The target is a rubrerythrin from Frankiaceae: MDEQDFRAAARDLSRLDHLDVPELEVVYKLERTSGFFYFQLADSLRNEEAAELLRRNGRGEWGHASRMQQALTIKLGCPYEPSADLEGGYPLGPPPPVDAALLAAIARGERAGDADYQRWAGTEPDPNVARLLRINGREDSQHADRVARVSALLDADM

The starting design is a 65-residue minibinder: MSEEIEKLAEEYEKLEKEFQEAVNSGNPMSEEEFEEIFNKYKKLGRKIALIYIKIRKEEDEEEEE

The site is largely helical, running along the target from R56 past W62 to I74 and into the loop that holds P79. Initially, the binder's first helix sets F19 against target G63 and Y12 against target Q70. Its second helix lays F34 and F38 on target W62, and A49 and I53 on target T73 and I74. Nothing here is measured in the laboratory: structures and outcomes alike are computed. Each variant mutates the working design, meaning the best binder so far, and is compared with it.

The first variant is R46V + Y52Q, in the second helix, where R46 forms a salt bridge with target E81 and Y52 rests on target I74 and N128. With these mutations on the binder, predicted binding rises, and both are carried forward. V46 lies against target Q69 and P79, Q52 retains target N128, and binder E35 gains a salt bridge to target R32. A compact nonpolar group may suit the proline's neighbourhood better than arginine does, although neither mutation is tested alone.

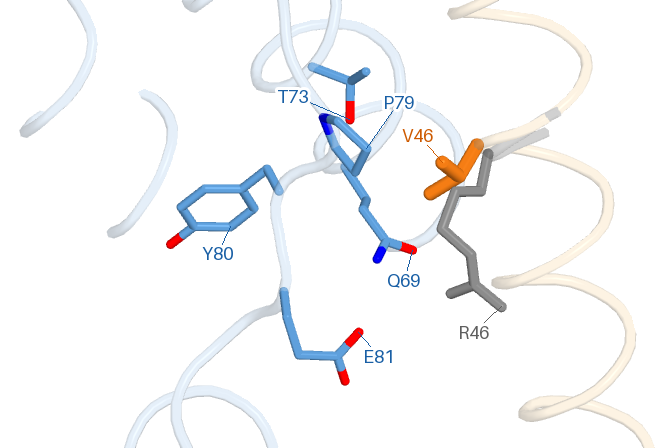
R46V beside target Q69, T73, P79 and E81, with the old side chain gray, the new one orange and target residues blue. In every panel, a dashed line is a polar contact in that particular model; only those that persist from model to model count as bonds in the text.

In N39S + Y41F + R56A, all in the second helix, Y41 starts out grazing target S66, while binder N39 and R56 have no lasting partner. Incorporating these mutations is predicted to reduce affinity, so they are dropped. F41 settles against target S66 and A56 brushes target N128, but binder E35 loses its salt bridge to target R32. That loss may contribute, as may serine's low helix propensity.

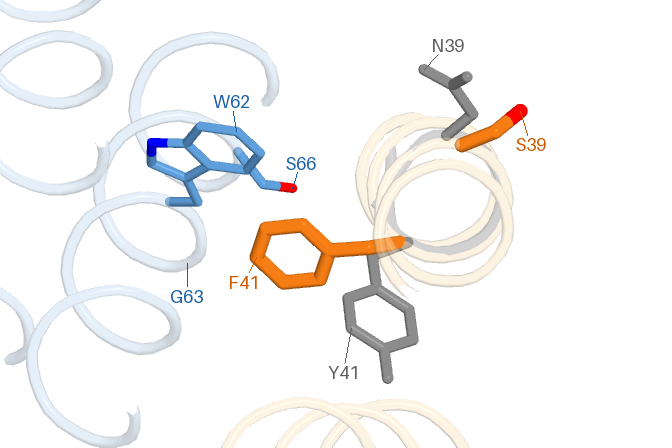
Y41F and N39S, with target W62, G63 and S66.

E10A replaces a first-helix glutamate that makes no regular contact with the target. Carrying it, the binder forms a modelled interaction that about matches that of the working design, which is retained. The alanine is equally uninvolved, consistent with a position outside the interface.

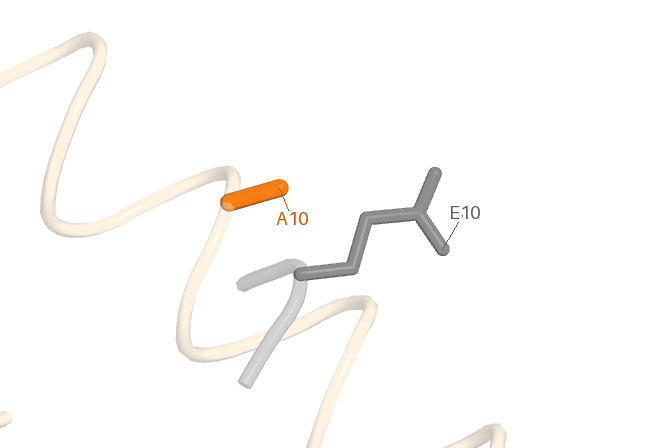
E10A, with no target residue near enough to draw.

E35Y + L50F alters two parts of the second helix: E35 pairs with target R32 and touches target W62, while L50 rests on target T73 and P79. This binder is a far weaker predicted hit than the working design. Y35 keeps the tryptophan contact but cannot form the salt bridge, and F50 trades target T73 for C78 while staying on P79. Either the lost charge or the added bulk could be responsible.

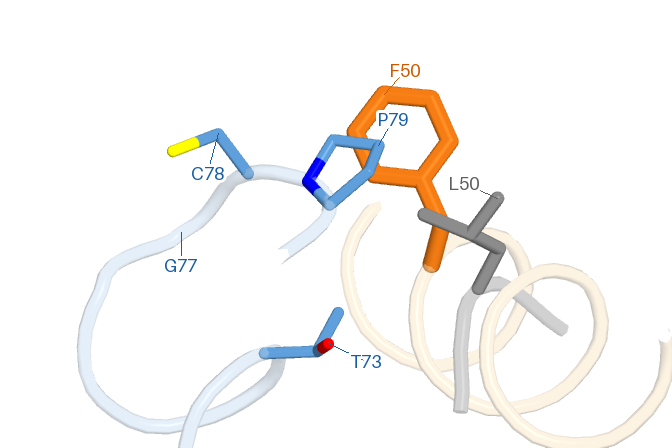
L50F, with target T73, G77, C78 and P79.

F38I + A49K changes F38, which lies against target R32 and W62, and A49, which sits among target Q70, T73 and I74. The prediction flags this variant as probably much looser than the working design. No reliable bound arrangement emerges, so new contacts cannot be described. Lysine plausibly overfills a space that held a methyl group, though removing the aromatic ring at position 38 may also matter.

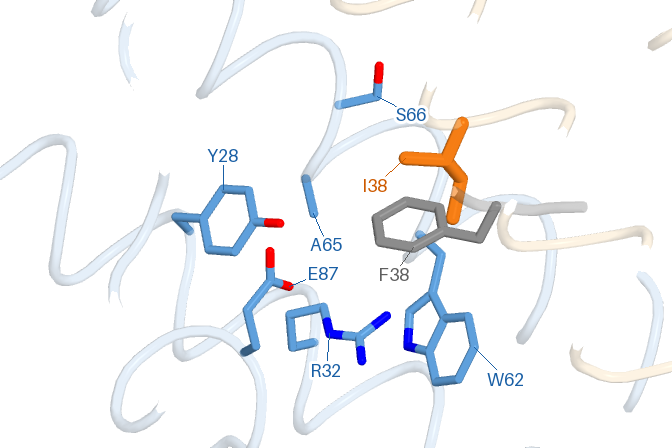
F38I superimposed on the earlier design's pose, with target Y28, R32, W62 and S66.

V23E + L50I involves both helices. V23 lightly touches target R59 and G60, and L50 contacts target T73 and P79. With this pair on the binder, computed binding is essentially flat, and the working design stands. E23 makes a backbone hydrogen bond with target R59 and a salt bridge with target R146, while I50 adds target C78 to the leucine's contacts. Binder E35, however, lets go of target R32 and W62, so gains and losses may cancel.

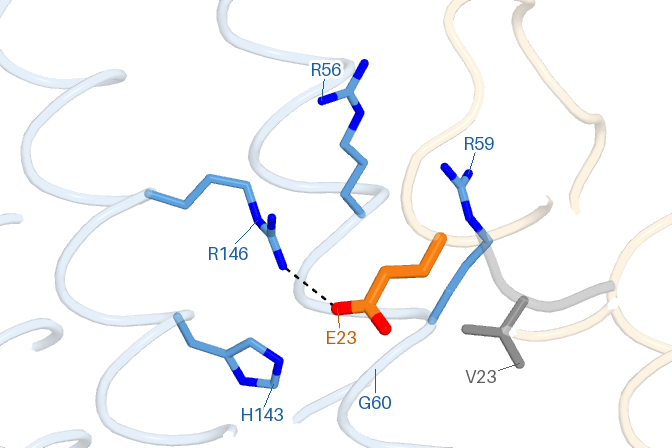
V23E, with the old binder superimposed on the new pose, beside target R56, R59, G60 and R146.

E31I + F34L + F38V changes second-helix residues that all touch target W62. On the target, E31 also meets F36 and F39, F34 meets R59, and F38 meets R32. Incorporating the set is expected to lower affinity. I31 retains only target F39, L34 contacts target F39, R59 and W62, and V38 scarcely reaches the tryptophan. Thinner coverage of its broad indole ring is a likely cause, though no single mutation can be blamed.

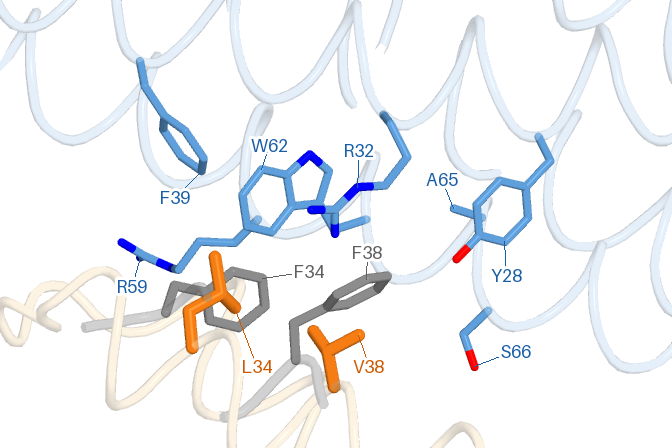
F34L and F38V, with target R32, F39, R59 and W62.

L50F now appears alone, replacing the leucine that lies on target T73 and P79. Carrying it, the binder forms a predicted interaction far weaker than that of the working design. The ring again touches target C78 and P79 and leaves T73. This mutation is therefore enough for a large loss without E35Y. Since I50 also reached target C78 in a tolerated variant, the size and rigid shape of phenylalanine are more likely at fault than that contact itself.

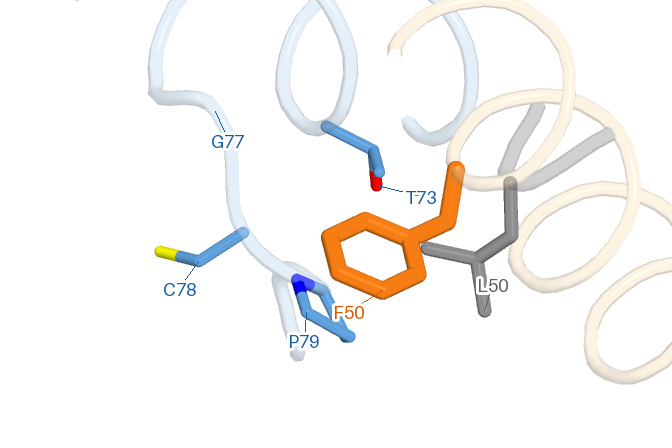
L50F as a single mutation, with target T73, G77, C78 and P79.

In N24E + Y41F, first-helix N24 has no persistent target contact and Y41 only skims target S66. The resulting binder is a stronger predicted hit and becomes the working design. E24 lies at the fringe of target R56 and R59, while F41 fits against target W62 and G63 and makes a backbone hydrogen bond with target S66. A negative charge near the arginines and a less polar ring may both help. Y41F also appeared in a variant that fared worse, so any benefit it brings can be outweighed or depends on its companions.

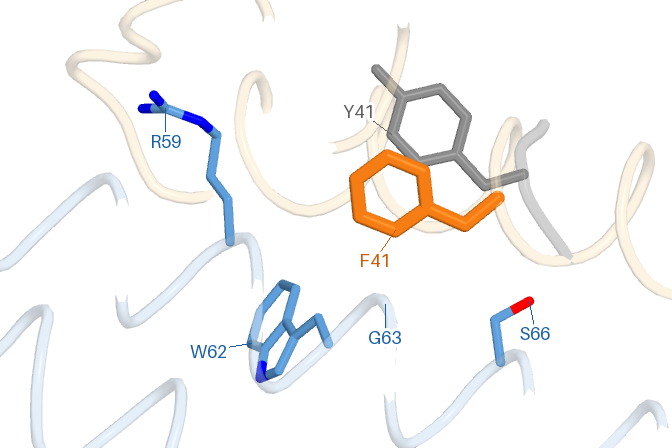
Y41F, with target R59, W62, G63 and S66.

A49S adds a hydroxyl to the second-helix alanine nestled among target Q70, T73 and I74. It is flagged as probably far looser in the prediction than the working design. S49 keeps target T73 and I74 but not Q70, and binder Y12 switches its hydrogen bond from target R131 to Q70. Binder E16 also loses a salt bridge to target R131. In this background, accommodating a polar group in a snug spot may disturb the wider interface.

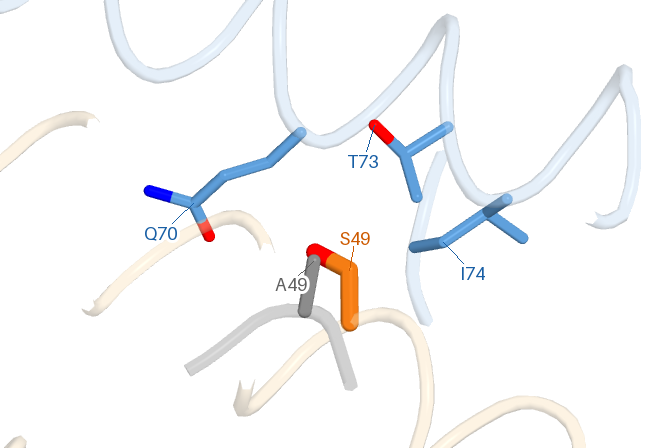
A49S, with target Q70, T73 and I74.

K42H + A49Y changes the same alanine together with K42, which leans on target Q69 and forms salt bridges with target E81 and E87. With these on the binder, predicted binding falls sharply, and the complex cannot be modelled with confidence. Histidine, mostly uncharged at neutral pH, would replace lysine poorly beside the glutamates, and tyrosine is probably too large for position 49. Their effects cannot be separated.

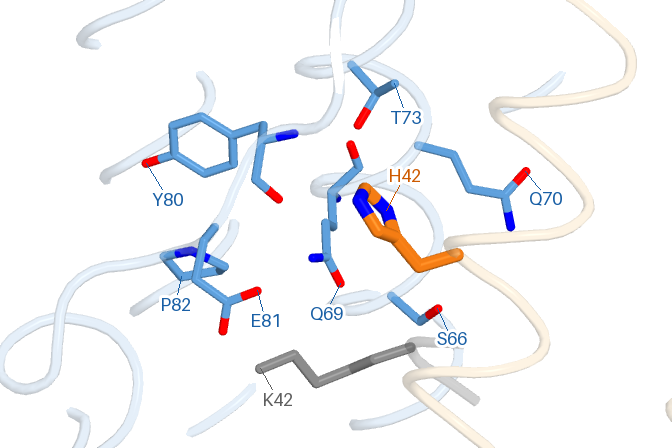
K42H superimposed on the earlier design's pose, with target S66, Q69, Q70 and E81.

L15A + M29V + L50V shortens three side chains. Neither L15 in the first helix nor M29 in the connecting loop consistently meets the target, and L50 now touches only target P79. Incorporating the mutations is predicted to boost affinity, and all three enter the working design. A15 stays out of contact, V29 makes a backbone hydrogen bond with target R59, and V50 keeps target P79. Binder V23 also settles onto target R59 and G60, and binder Y12 returns to target Q70. The binder may be seated better overall, but the credit belongs to the set.

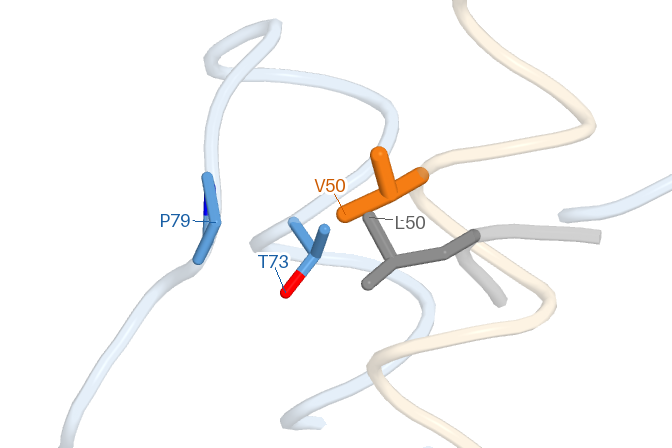
L50V, with target T73 and P79.

Q52R replaces a second-helix glutamine that both touches and hydrogen-bonds to target N128. Carrying it, the binder forms a computed interaction about equal to that of the working design, and the mutation is not kept. R52 still rests on target N128, but loses the hydrogen bond and brings its positive charge near target R131. The long, flexible side chain may allow solvent to soften that repulsion.

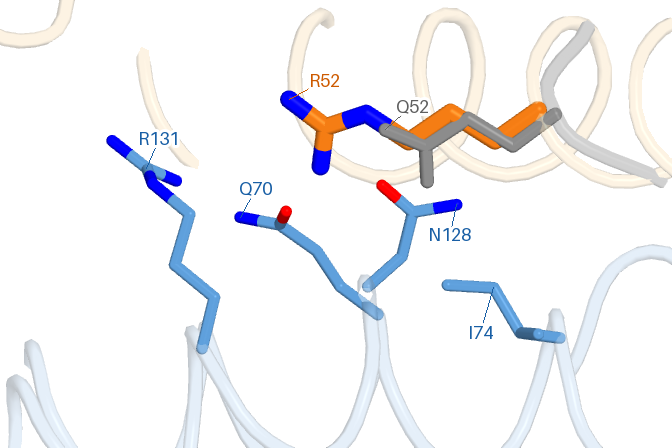
Q52R, with target Q70, I74, N128 and R131.

F38E puts an acid in place of the second-helix ring that lies on target W62. The binder with this mutation is a weaker predicted hit than the working design. E38 still touches the tryptophan and gains a salt bridge to target R32, while binder K42 slips off target Q69. The new ion pair apparently does not repay the loss of a broad hydrophobic face.

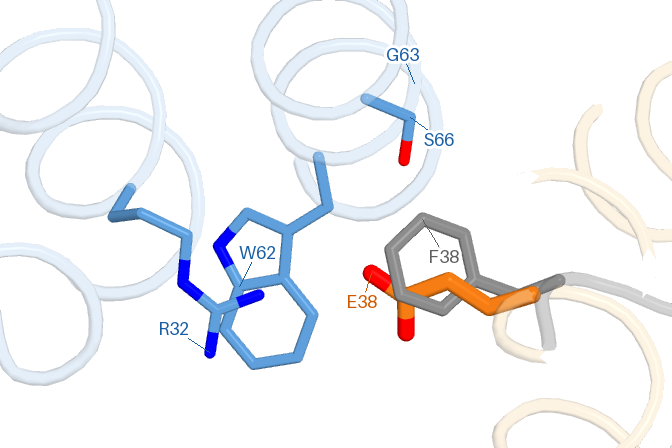
F38E, with target R32, W62, G63 and S66.

F38H + Q52S changes that same partner of target W62 along with the glutamine bonded to target N128. The pair is flagged as probably looser than the working design in the modelled complex. H38 stays on the tryptophan and hydrogen-bonds to target S66, whereas S52 only grazes target I74 and N128. Histidine may be too polar to substitute for phenylalanine, and serine too short to substitute for glutamine; either could account for the decline.

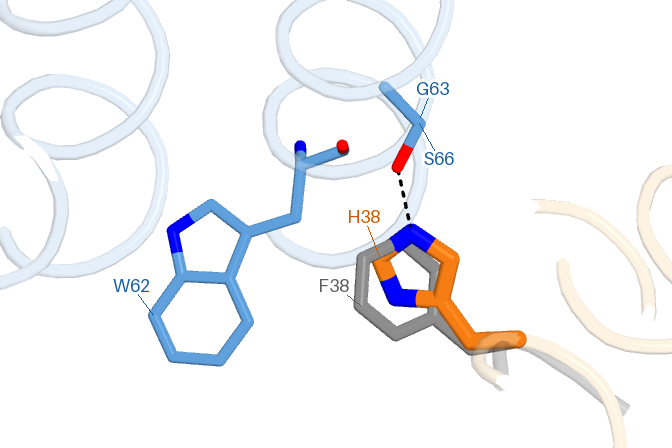
F38H, with target W62, G63 and S66.

L8I exchanges a first-helix leucine, which has no sustained target contact, for its isomer. With L8I on the binder, predicted binding goes up, and the variant becomes the working design. I8 does not engage the target either. Elsewhere, binder G26 takes over from S25 in a backbone hydrogen bond with target R56, binder P28 meets target E52, and binder K42 hydrogen-bonds to target Y28. Altered packing within the binder is conceivable, but the contacts at position 8 do not explain the gain.

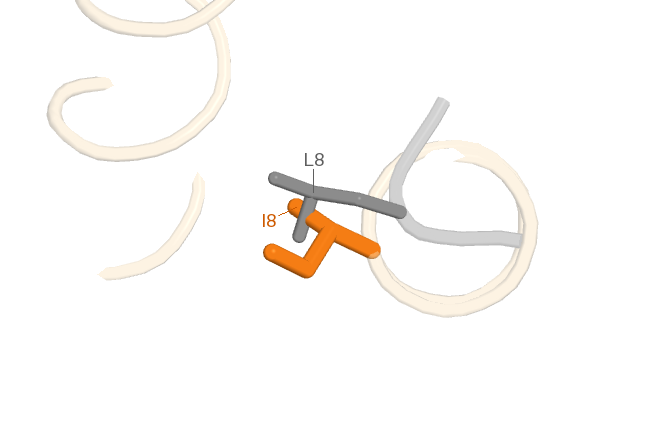
L8I, with no target residue within drawing distance.

In N27S + E35M + A49S, loop residue N27 starts out brushing target R56, E35 no longer has a stable target partner, and A49 sits among target Q70, T73 and I74. Incorporating these is expected to leave affinity about unchanged, and the working design stays. S27 makes no lasting contact, M35 reaches target W62, and S49 preserves all the alanine's contacts. Serine is thus not always as costly as it was alone. The methionine may compensate, or the changed background may accommodate the hydroxyl better.

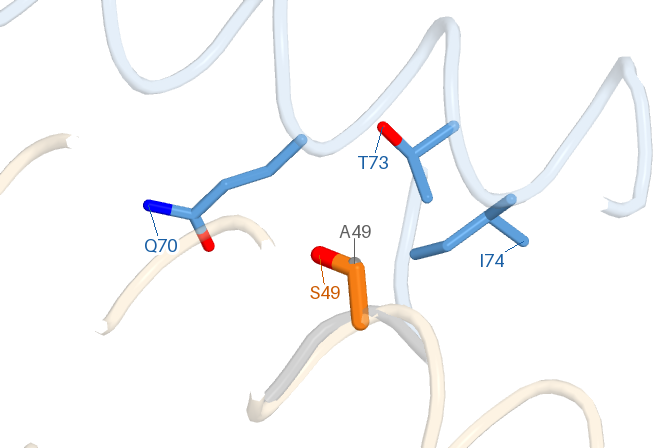
A49S within the triple mutant, with target Q70, T73 and I74.

F19Q + A22K + F41A spans both helices. F19 lies over target G63, A22 makes a backbone hydrogen bond with target R59, and F41 rests on target S66. Carrying these mutations, the binder forms a much weaker predicted interaction than the working design, with no dependable placement on the target. Removing two rings probably strips hydrophobic cover from the middle of the site, and lysine may be repelled by target R59, but none of the changes is isolated.

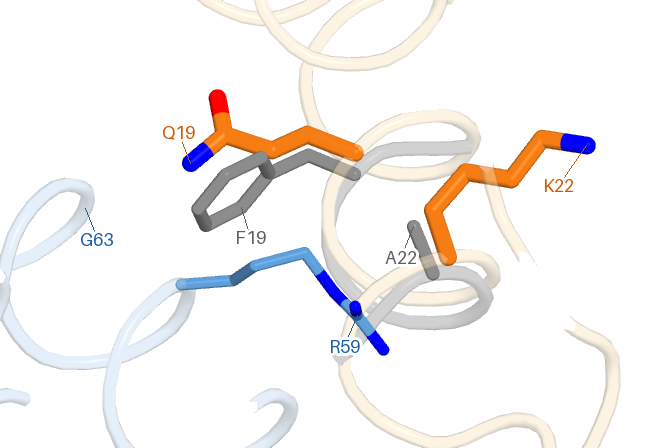
A22K and F19Q, with target R59 and G63.

The best design overall is the one obtained with L8I, which carries L8I + L15A + N24E + M29V + Y41F + R46V + L50V + Y52Q. It is predicted to bind far better than the starting design, and its interface is modelled with confidence.

Its sequence is: MSEEIEKIAEEYEKAEKEFQEAVESGNPVSEEEFEEIFNKFKKLGVKIAVIQIKIRKEEDEEEEE

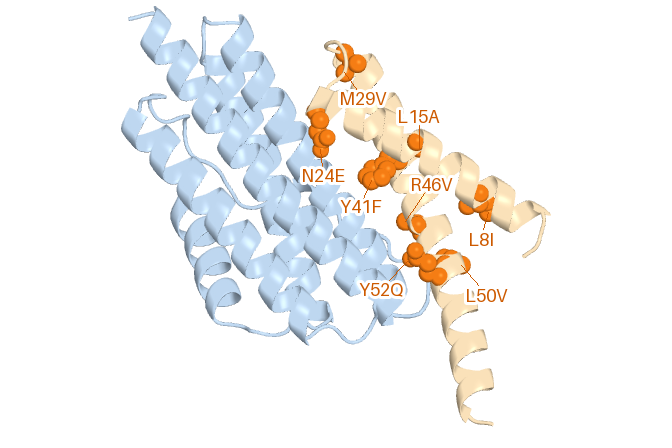
The whole final complex, with the target pale blue, the binder pale orange and side chains that differ from the start as orange spheres.

The predictions favor a binder that covers the middle of this site with aromatic side chains: F19 on target G63, F34 on target R59, F38 on target W62 and F41 on target S66. The evidence is firmest at position 38, where every variant lacking phenylalanine fares worse, even with a new salt bridge or hydrogen bond. The other rings are tested only in combinations.

Toward target T73, I74 and P79, the predictions favor compact aliphatic residues, represented by binder V46, A49 and V50 alongside the unvaried I53. Alanine is the safest choice at 49, since serine is tolerated in only one of its two settings and the variants containing lysine or tyrosine fare very poorly. Position 50 accepts leucine, isoleucine or valine, but phenylalanine should be avoided.

Around this core, the favored design keeps a positive K42 near target E87, hydrogen bonds from Y12 to target Q70 and from Q20 to target E139, and backbone hydrogen bonds from A22, G26 and V29 to target R56 or R59. Either glutamine or arginine at binder position 52 can reach target N128. Conservative changes away from the interface, such as L8I, can also improve predicted binding, whereas giving up hydrophobic cover of target W62 for an extra polar contact is not rewarded.